The target is an AMP-binding enzyme from Kutzneria buriramensis.

Target sequence: MSVALKIPSVLTMLRLTAQRYPKIVAVKDTYRKLTYESLLDEVRRLASYLRDLGVRPGTLVASCLPRGVAAVVTQAAVFTAGAVHVPIDADHPDELVSRLLDGVNARYLVVERERRVIGDVRQIAFGAPGIDESSPDEA

Starting minibinder sequence: MAKLSEKELKELVKKIAERSVDFAKAISGGDDDFDEEGLKKILKEIIYKNFKRRKKLSKKEVKKSLKKIEEKFPNNISASYVKEYIANNYGFLD

The two are predicted to dock like this:
Amino acid sequence: MSVALKIPSVLTMLRLTAQRYPKIVAVKDTYRKLTYESLLDEVRRLASYLRDLGVRPGTLVASCLPRGVAAVVTQAAVFTAGAVHVPIDADHPDELVSRLLDGVNARYLVVERERRVIGDVRQIAFGAPGIDESSPDEA
Amino acid sequence: MAKLSEKELKELVKKIAERSVDFAKAISGGDDDFDEEGLKKILKEIIYKNFKRRKKLSKKEVKKSLKKIEEKFPNNISASYVKEYIANNYGFLD
């Protein structure tokens, strides 16, 4: 795709970092910490799941997640899938979230828990069992 | 984005750029000391153009932005992730 520019994919760059520093903590929040190898594994699984749901390069994938492990994993997975990440503050009321999703025409929303949003929006619960069952993708 | 006001659009673009640079720093394996605001500014410009124009950006425009980042942030891993974002999202709105 961008072979002429020789820009490695986000997954490739994350894979190389995880090879060098597999046990170093890459991201943490109050509940969790992930090493680079664990981060890579979760990123691959979520990216594969997103693609199975129809996410393609250029697809808009929104998230409504607080800062922390879930937000980082989601952004990395959206990048890995070649999609466009649209972060929405988790503290926004559901009506504002709906307006923002409609305004950018985003049909995918990654959340910790389902939001009351209007429209044709596929909500993806972070940590859902289907995500854990997805095979990791290689970039 | 027919429904978003100019103010709402600029805030969304700012958030996308902030989260993209924060992400790039988080996964680059270190706390690089570089001109983060300069990188965000380049990223905000191309994201905003794409949203506002409601048309694909030209390949020339995308390559110009990538070259500008490479010139200002040579060998910077965080900037490399941002270049990947730009390259993959060329024309990401209709």

All structures and outcomes here are predicted by a model, and none has been measured.

What happens when the binder receives Leu4Ser/Ser20Asp/Glu84Ile/Ala87Gly? The mutant ranks worse than the starting design, which stays as the baseline. Originally, Leu4 rests against the target's Leu100 and Gly103, and Glu84 against its Ser9 and Val10, while Ser20 and Ala87 only graze the surface. The mutant cannot be placed reliably on the target, and no single change can be blamed.

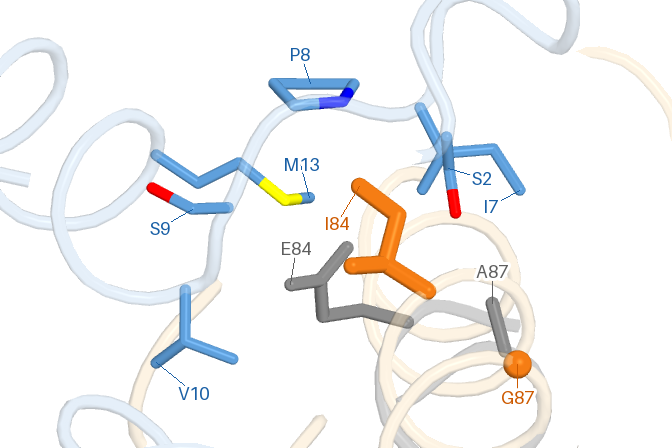
Glu84Ile and Ala87Gly near target Ile7, Ser9 and Val10, with the mutant overlaid on the earlier pose, old side chains gray, new ones orange and target residues blue. Only one of the repeated predictions is pictured each time, with dashes for its possible hydrogen bonds; the text goes by what most predictions agree on, which may be fewer bonds.

How does Lys3Glu, in the binder's opening loop, fare? It ranks about the same and is not kept. Lys3 forms a salt bridge with target Asp102, whereas the like-charged glutamate finds no stable partner. That exposed pairing seems to contribute little.

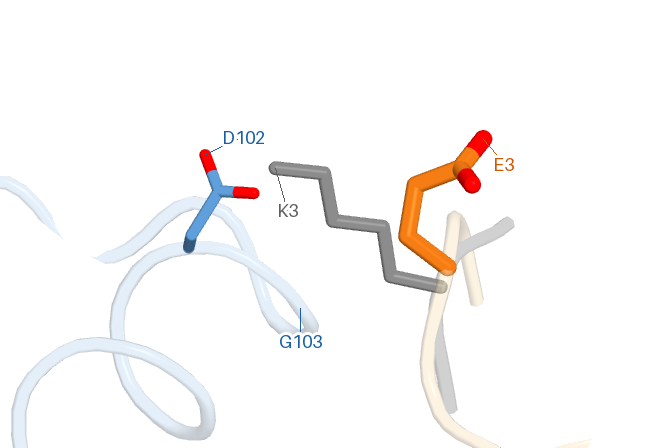
Lys3Glu beside target Asp102 and Gly103.

What does Asp94Asn do at the binder's C-terminus? Predicted affinity is higher, making this the new baseline. The change removes a negative charge, but neither residue steadily touches the target, and binder Lys3 loses its bridge to target Asp102. The contacts do not explain the gain.

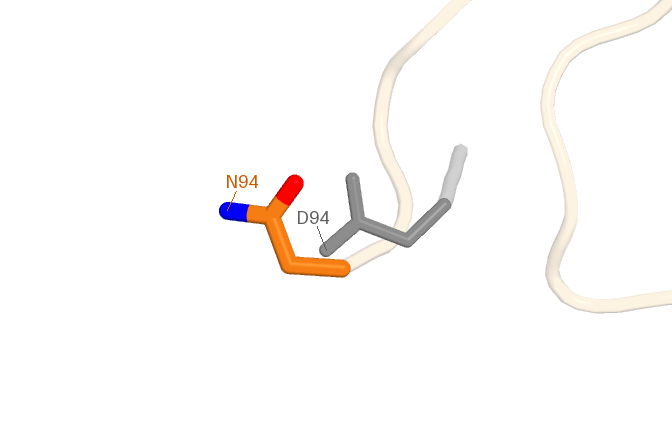
Asp94Asn, with no target residue near enough to draw.

What comes of Lys15His in the binder's first helix? This mutant ranks better and is carried forward. Lysine touches target Pro87 alone, while histidine lies against Pro87, Ile88 and Asp89 and hydrogen-bonds to the Asp89 backbone. A compact ring with polar nitrogens probably fits this strand end better than a flexible chain.

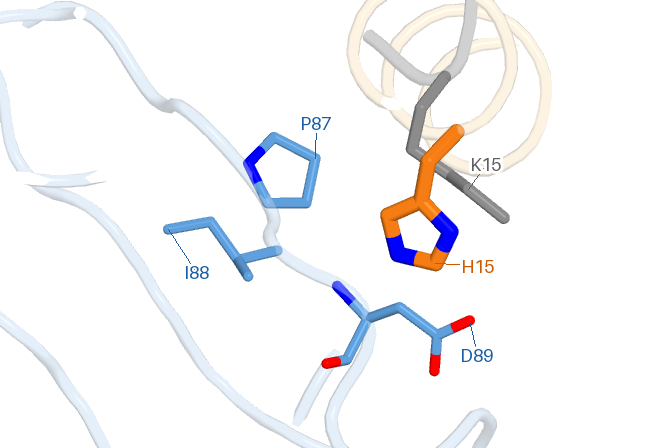
Lys15His with target Pro87, Ile88 and Asp89.

And Ile16Thr, one position along? Predicted affinity is lower, so Ile16 stays. Both side chains meet target Pro87, but threonine is smaller and more polar, likely a poorer cover for the nonpolar ring. Binder Phe51 also loses contact with target Val104.

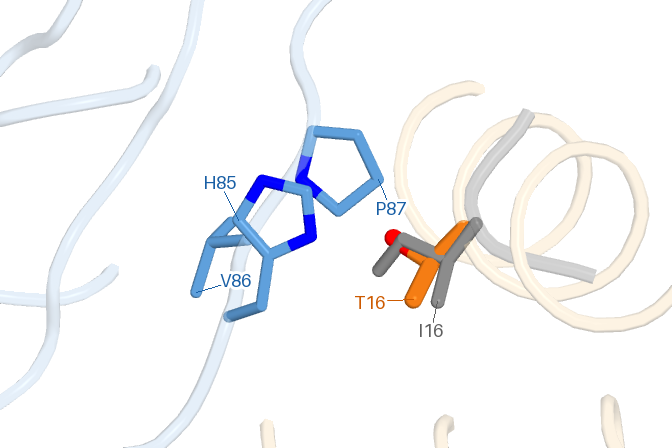
Ile16Thr near target His85, Val86 and Pro87.

How does the binder respond to Lys59Glu/Tyr85Ile, in its third and fourth helices? It ranks better, and both changes enter the baseline. Glu59 hydrogen-bonds to target Ser2, where lysine had no steady contact. Ile85 takes over the tyrosine's place against target Phe79, so an aromatic ring appears unnecessary there. Other contacts shift, with binder Leu12 moving from target Leu100 to Val86, and the credit cannot be divided.

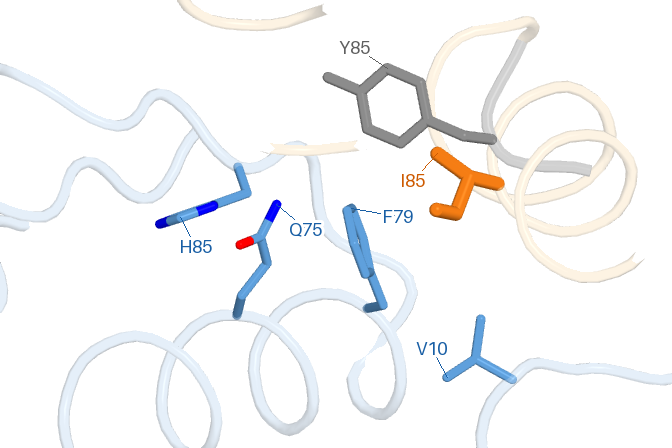
Tyr85Ile among target Val10, Gln75, Phe79 and His85.

What about Met1Glu/Asp22Glu/Ala26Ile/Ile27Val, at the N-terminus and along the first helix? Together they give higher predicted affinity and are all retained. Position 1 is free of the target before and after. The longer Glu22 makes a salt bridge to target Arg67 that Asp22 lacks in the preceding baseline. Binder Ile26 reaches the target's Val27 and Val72, where alanine offered only a glancing touch. Binder Val27 keeps the backbone hydrogen bond to target Tyr36 and adds contact with Leu14. Better filling of this nonpolar patch may help, though no change is tested alone.

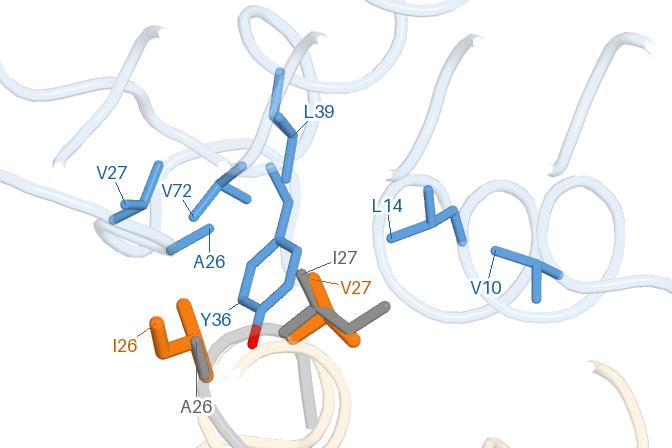
Ala26Ile and Ile27Val with the target's Leu14, Val27, Tyr36 and Val72.

What is the effect of Gly29Ala, in the loop after that helix? The ranking is essentially unchanged, and glycine stays. Either residue hydrogen-bonds to target Tyr36 through its backbone, an interaction that needs no side chain.

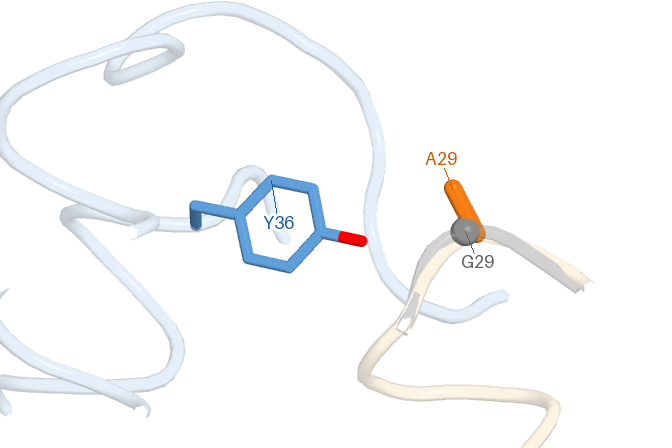
Gly29Ala next to target Tyr36.

Where does Leu4Ile leave the binder? Predicted affinity holds level, so the baseline stands. Isoleucine keeps leucine's contacts with target Leu100 and Gly103 and adds Arg99. This spot seems to accept either branched nonpolar shape.

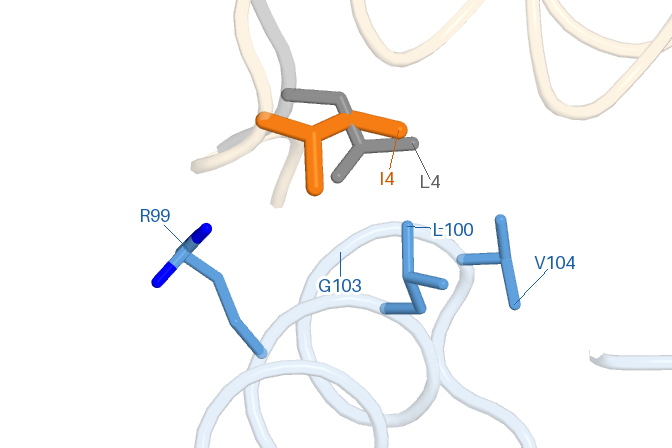
Leu4Ile against target Arg99, Leu100, Gly103 and Val104.

What follows from Lys3Tyr/Ile16Leu/Arg54Ser/Glu84Asp, spread across the binder? The mutant ranks far worse and is dropped. Position 3 only brushes the target either way, and Leu16 still meets target Pro87. Ser54 loses the arginine's hydrogen bond to the backbone of target Gly103. Asp84 lies against target Ile7 and Met13, where glutamate met Pro8 and Ser9. A short, charged side chain among nonpolar neighbors could be costly, but four simultaneous changes leave the cause open.

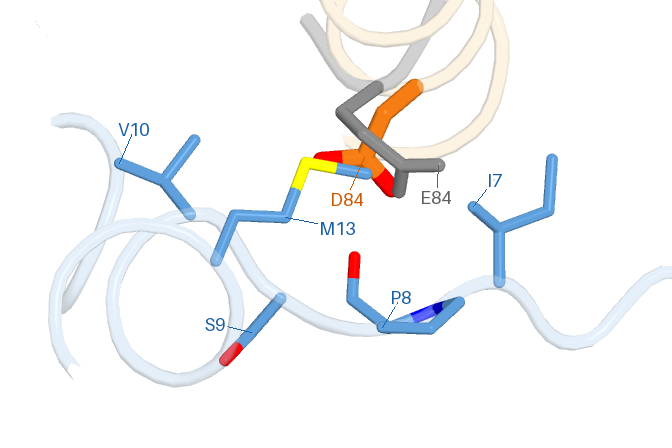
Glu84Asp near target Ile7, Pro8, Ser9 and Met13.

How do the first-helix changes Arg19Lys/Ser20Trp turn out? Predicted affinity is lower, and neither is kept. Lys19 preserves the contacts with target Gln75 and Pro87 but leaves Arg67, giving up both packing and a like-charge encounter. Trp20 presses on target Phe79, which serine merely skimmed, and hydrogen-bonds to the His85 backbone. Meanwhile binder Leu12 loses target Val86, and binder Phe51 loses target Val84. The large ring may displace other packing, though its effect cannot be separated from the lysine's.

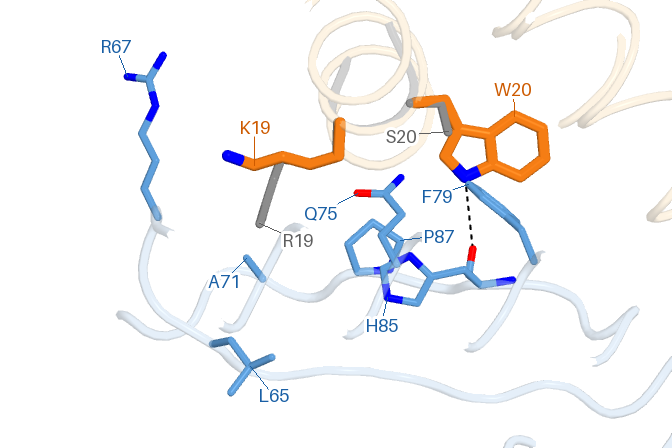
Arg19Lys and Ser20Trp with target Arg67, Gln75, Phe79, His85 and Pro87.

What does Leu12Ser, earlier in the same helix, bring? It ranks worse, so leucine remains. Leu12 sits against target Val86, whereas the small, polar serine just grazes Leu100. Binder Tyr90 also loses target Phe79 and His85. The likely cost is a poorly filled hydrophobic site.

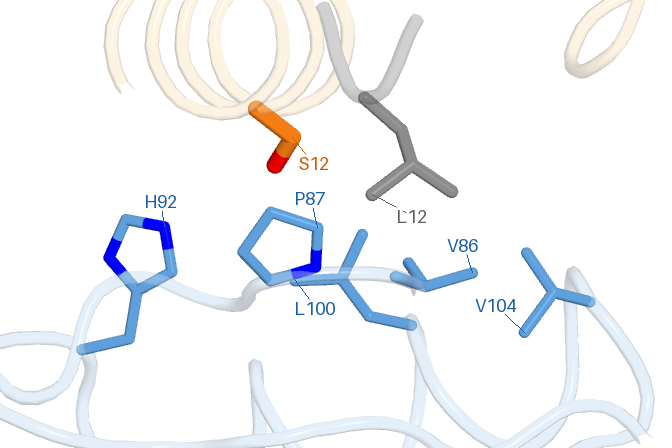
Leu12Ser near target Val86, Pro87, Leu100 and Val104.

How does Leu93Tyr, in the binder's tail, compare? It ranks level with the baseline and is set aside. Neither side chain has a lasting target contact. Binder Arg54 loses its hydrogen bond to target Gly103 at no evident cost.

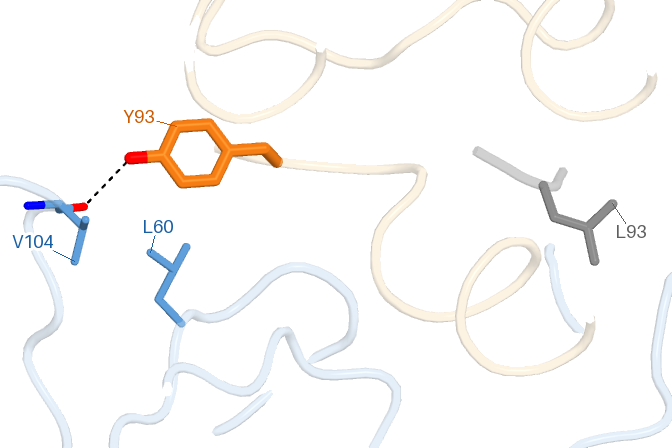
Leu93Tyr near target Leu60 and Val104, with the old binder overlaid on the new pose.

What results from Asn50Arg/Glu84Ala, in the second and fourth helices? Predicted affinity is higher, and the pair joins the baseline. Arg50 lightly touches target Gly58, Leu60 and Val84, where asparagine had no steady partner. Binder position 84 shifts from target Pro8 and Ser9 to Ser9 and Val10. Nearby, binder Tyr81 gains target Leu14, Ala87 gains target Ile7, and Asn88 hydrogen-bonds to the target's Pro8 backbone. Small, uncharged alanine may let the helix settle closer, but Arg50 could also contribute.

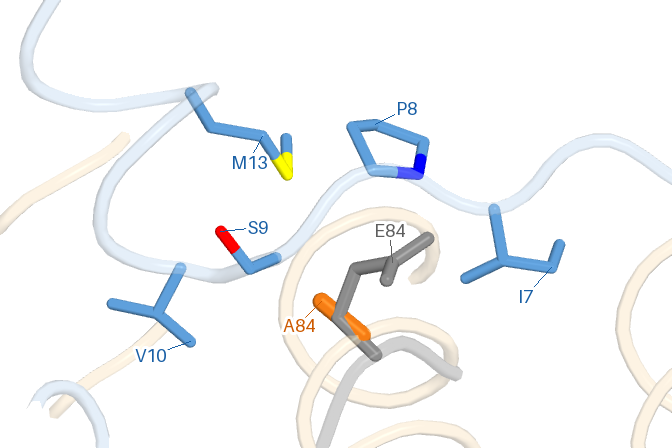
Glu84Ala facing target Pro8, Ser9 and Val10.

What happens with Lys3Phe/Leu93Glu, near the binder's two ends? There is no real change in rank, and the baseline stays. Position 3 hydrogen-bonds to target Arg99 through its backbone with either side chain. Glu93 picks up a contact with target Pro57 that leucine lacks, without apparent benefit.

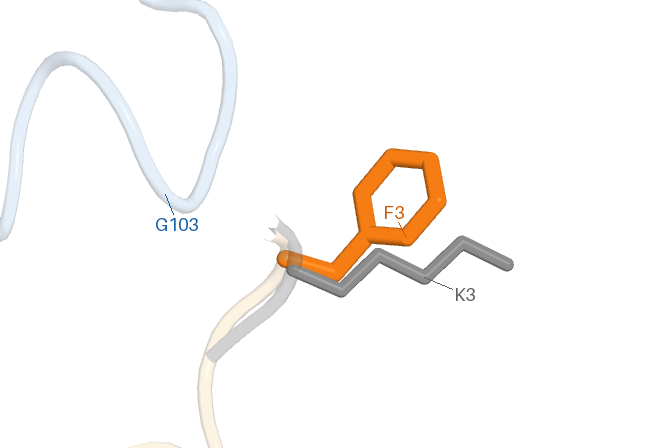
Lys3Phe beside target Gly103.

What does Tyr81Glu do in the binder's fourth helix? Predicted affinity is far lower, and the change is rejected. Tyrosine covers target Val10, Met13 and Leu14, while glutamate holds no steady contact. Binder Phe23 and Ile26 also lose some packing. This nonpolar helix face probably needs a broad hydrophobic partner, which a carboxylate cannot supply.

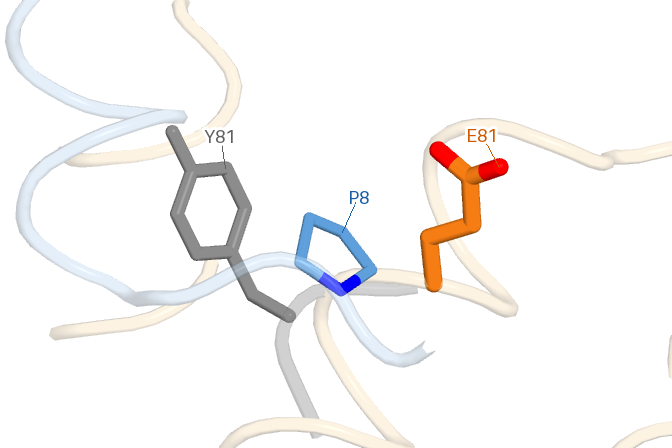
Tyr81Glu near target Pro8, with the old binder overlaid on the new pose.

The best design overall is the baseline established by Asn50Arg/Glu84Ala. It ranks far better than the start, with a confidently predicted interface, and also carries Met1Glu, Lys15His, Asp22Glu, Ala26Ile, Ile27Val, Lys59Glu, Tyr85Ile and Asp94Asn.

Final sequence: EAKLSEKELKELVKHIAERSVEFAKIVSGGDDDFDEEGLKKILKEIIYKRFKRRKKLSEKEVKKSLKKIEEKFPNNISASYVKAIIANNYGFLN

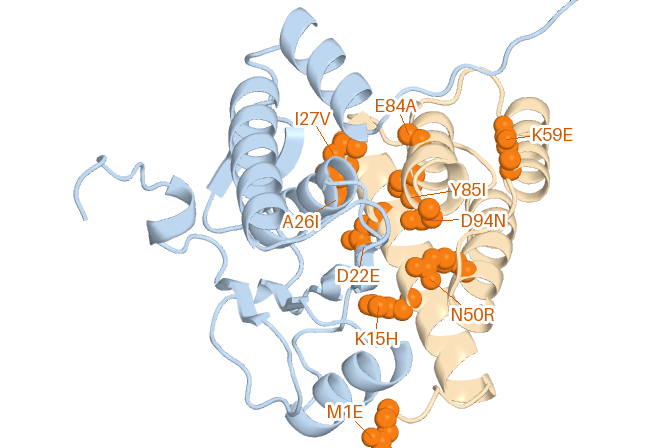
The final complex, with the target pale blue, the binder pale orange and side chains that differ from the start as orange spheres.

The predictions favor a binder that covers this target's nonpolar patches. Single changes support a large ring at binder position 81 over target Val10, Met13 and Leu14, hydrophobic side chains at 12 and 16 against target Val86 and Pro87, and histidine at 15 beside Pro87. Two binder phenylalanines are never varied but make broad contacts: Phe23 with target Val10, Val72, Gln75, Ala76 and Phe79, and Phe51 with target Leu60, Val84, Val86 and Val104.

Grouped changes give more tentative support to branched nonpolar residues at binder positions 26, 27 and 85, alanine at 84, and glutamate at 22 opposite target Arg67. Positions 3 and 93 look tolerant, and position 4 accepts leucine or isoleucine. The predictions argue against a negative charge at 81 and small polar residues at 12 or 16, and less firmly against aspartate at 84 or tryptophan at 20.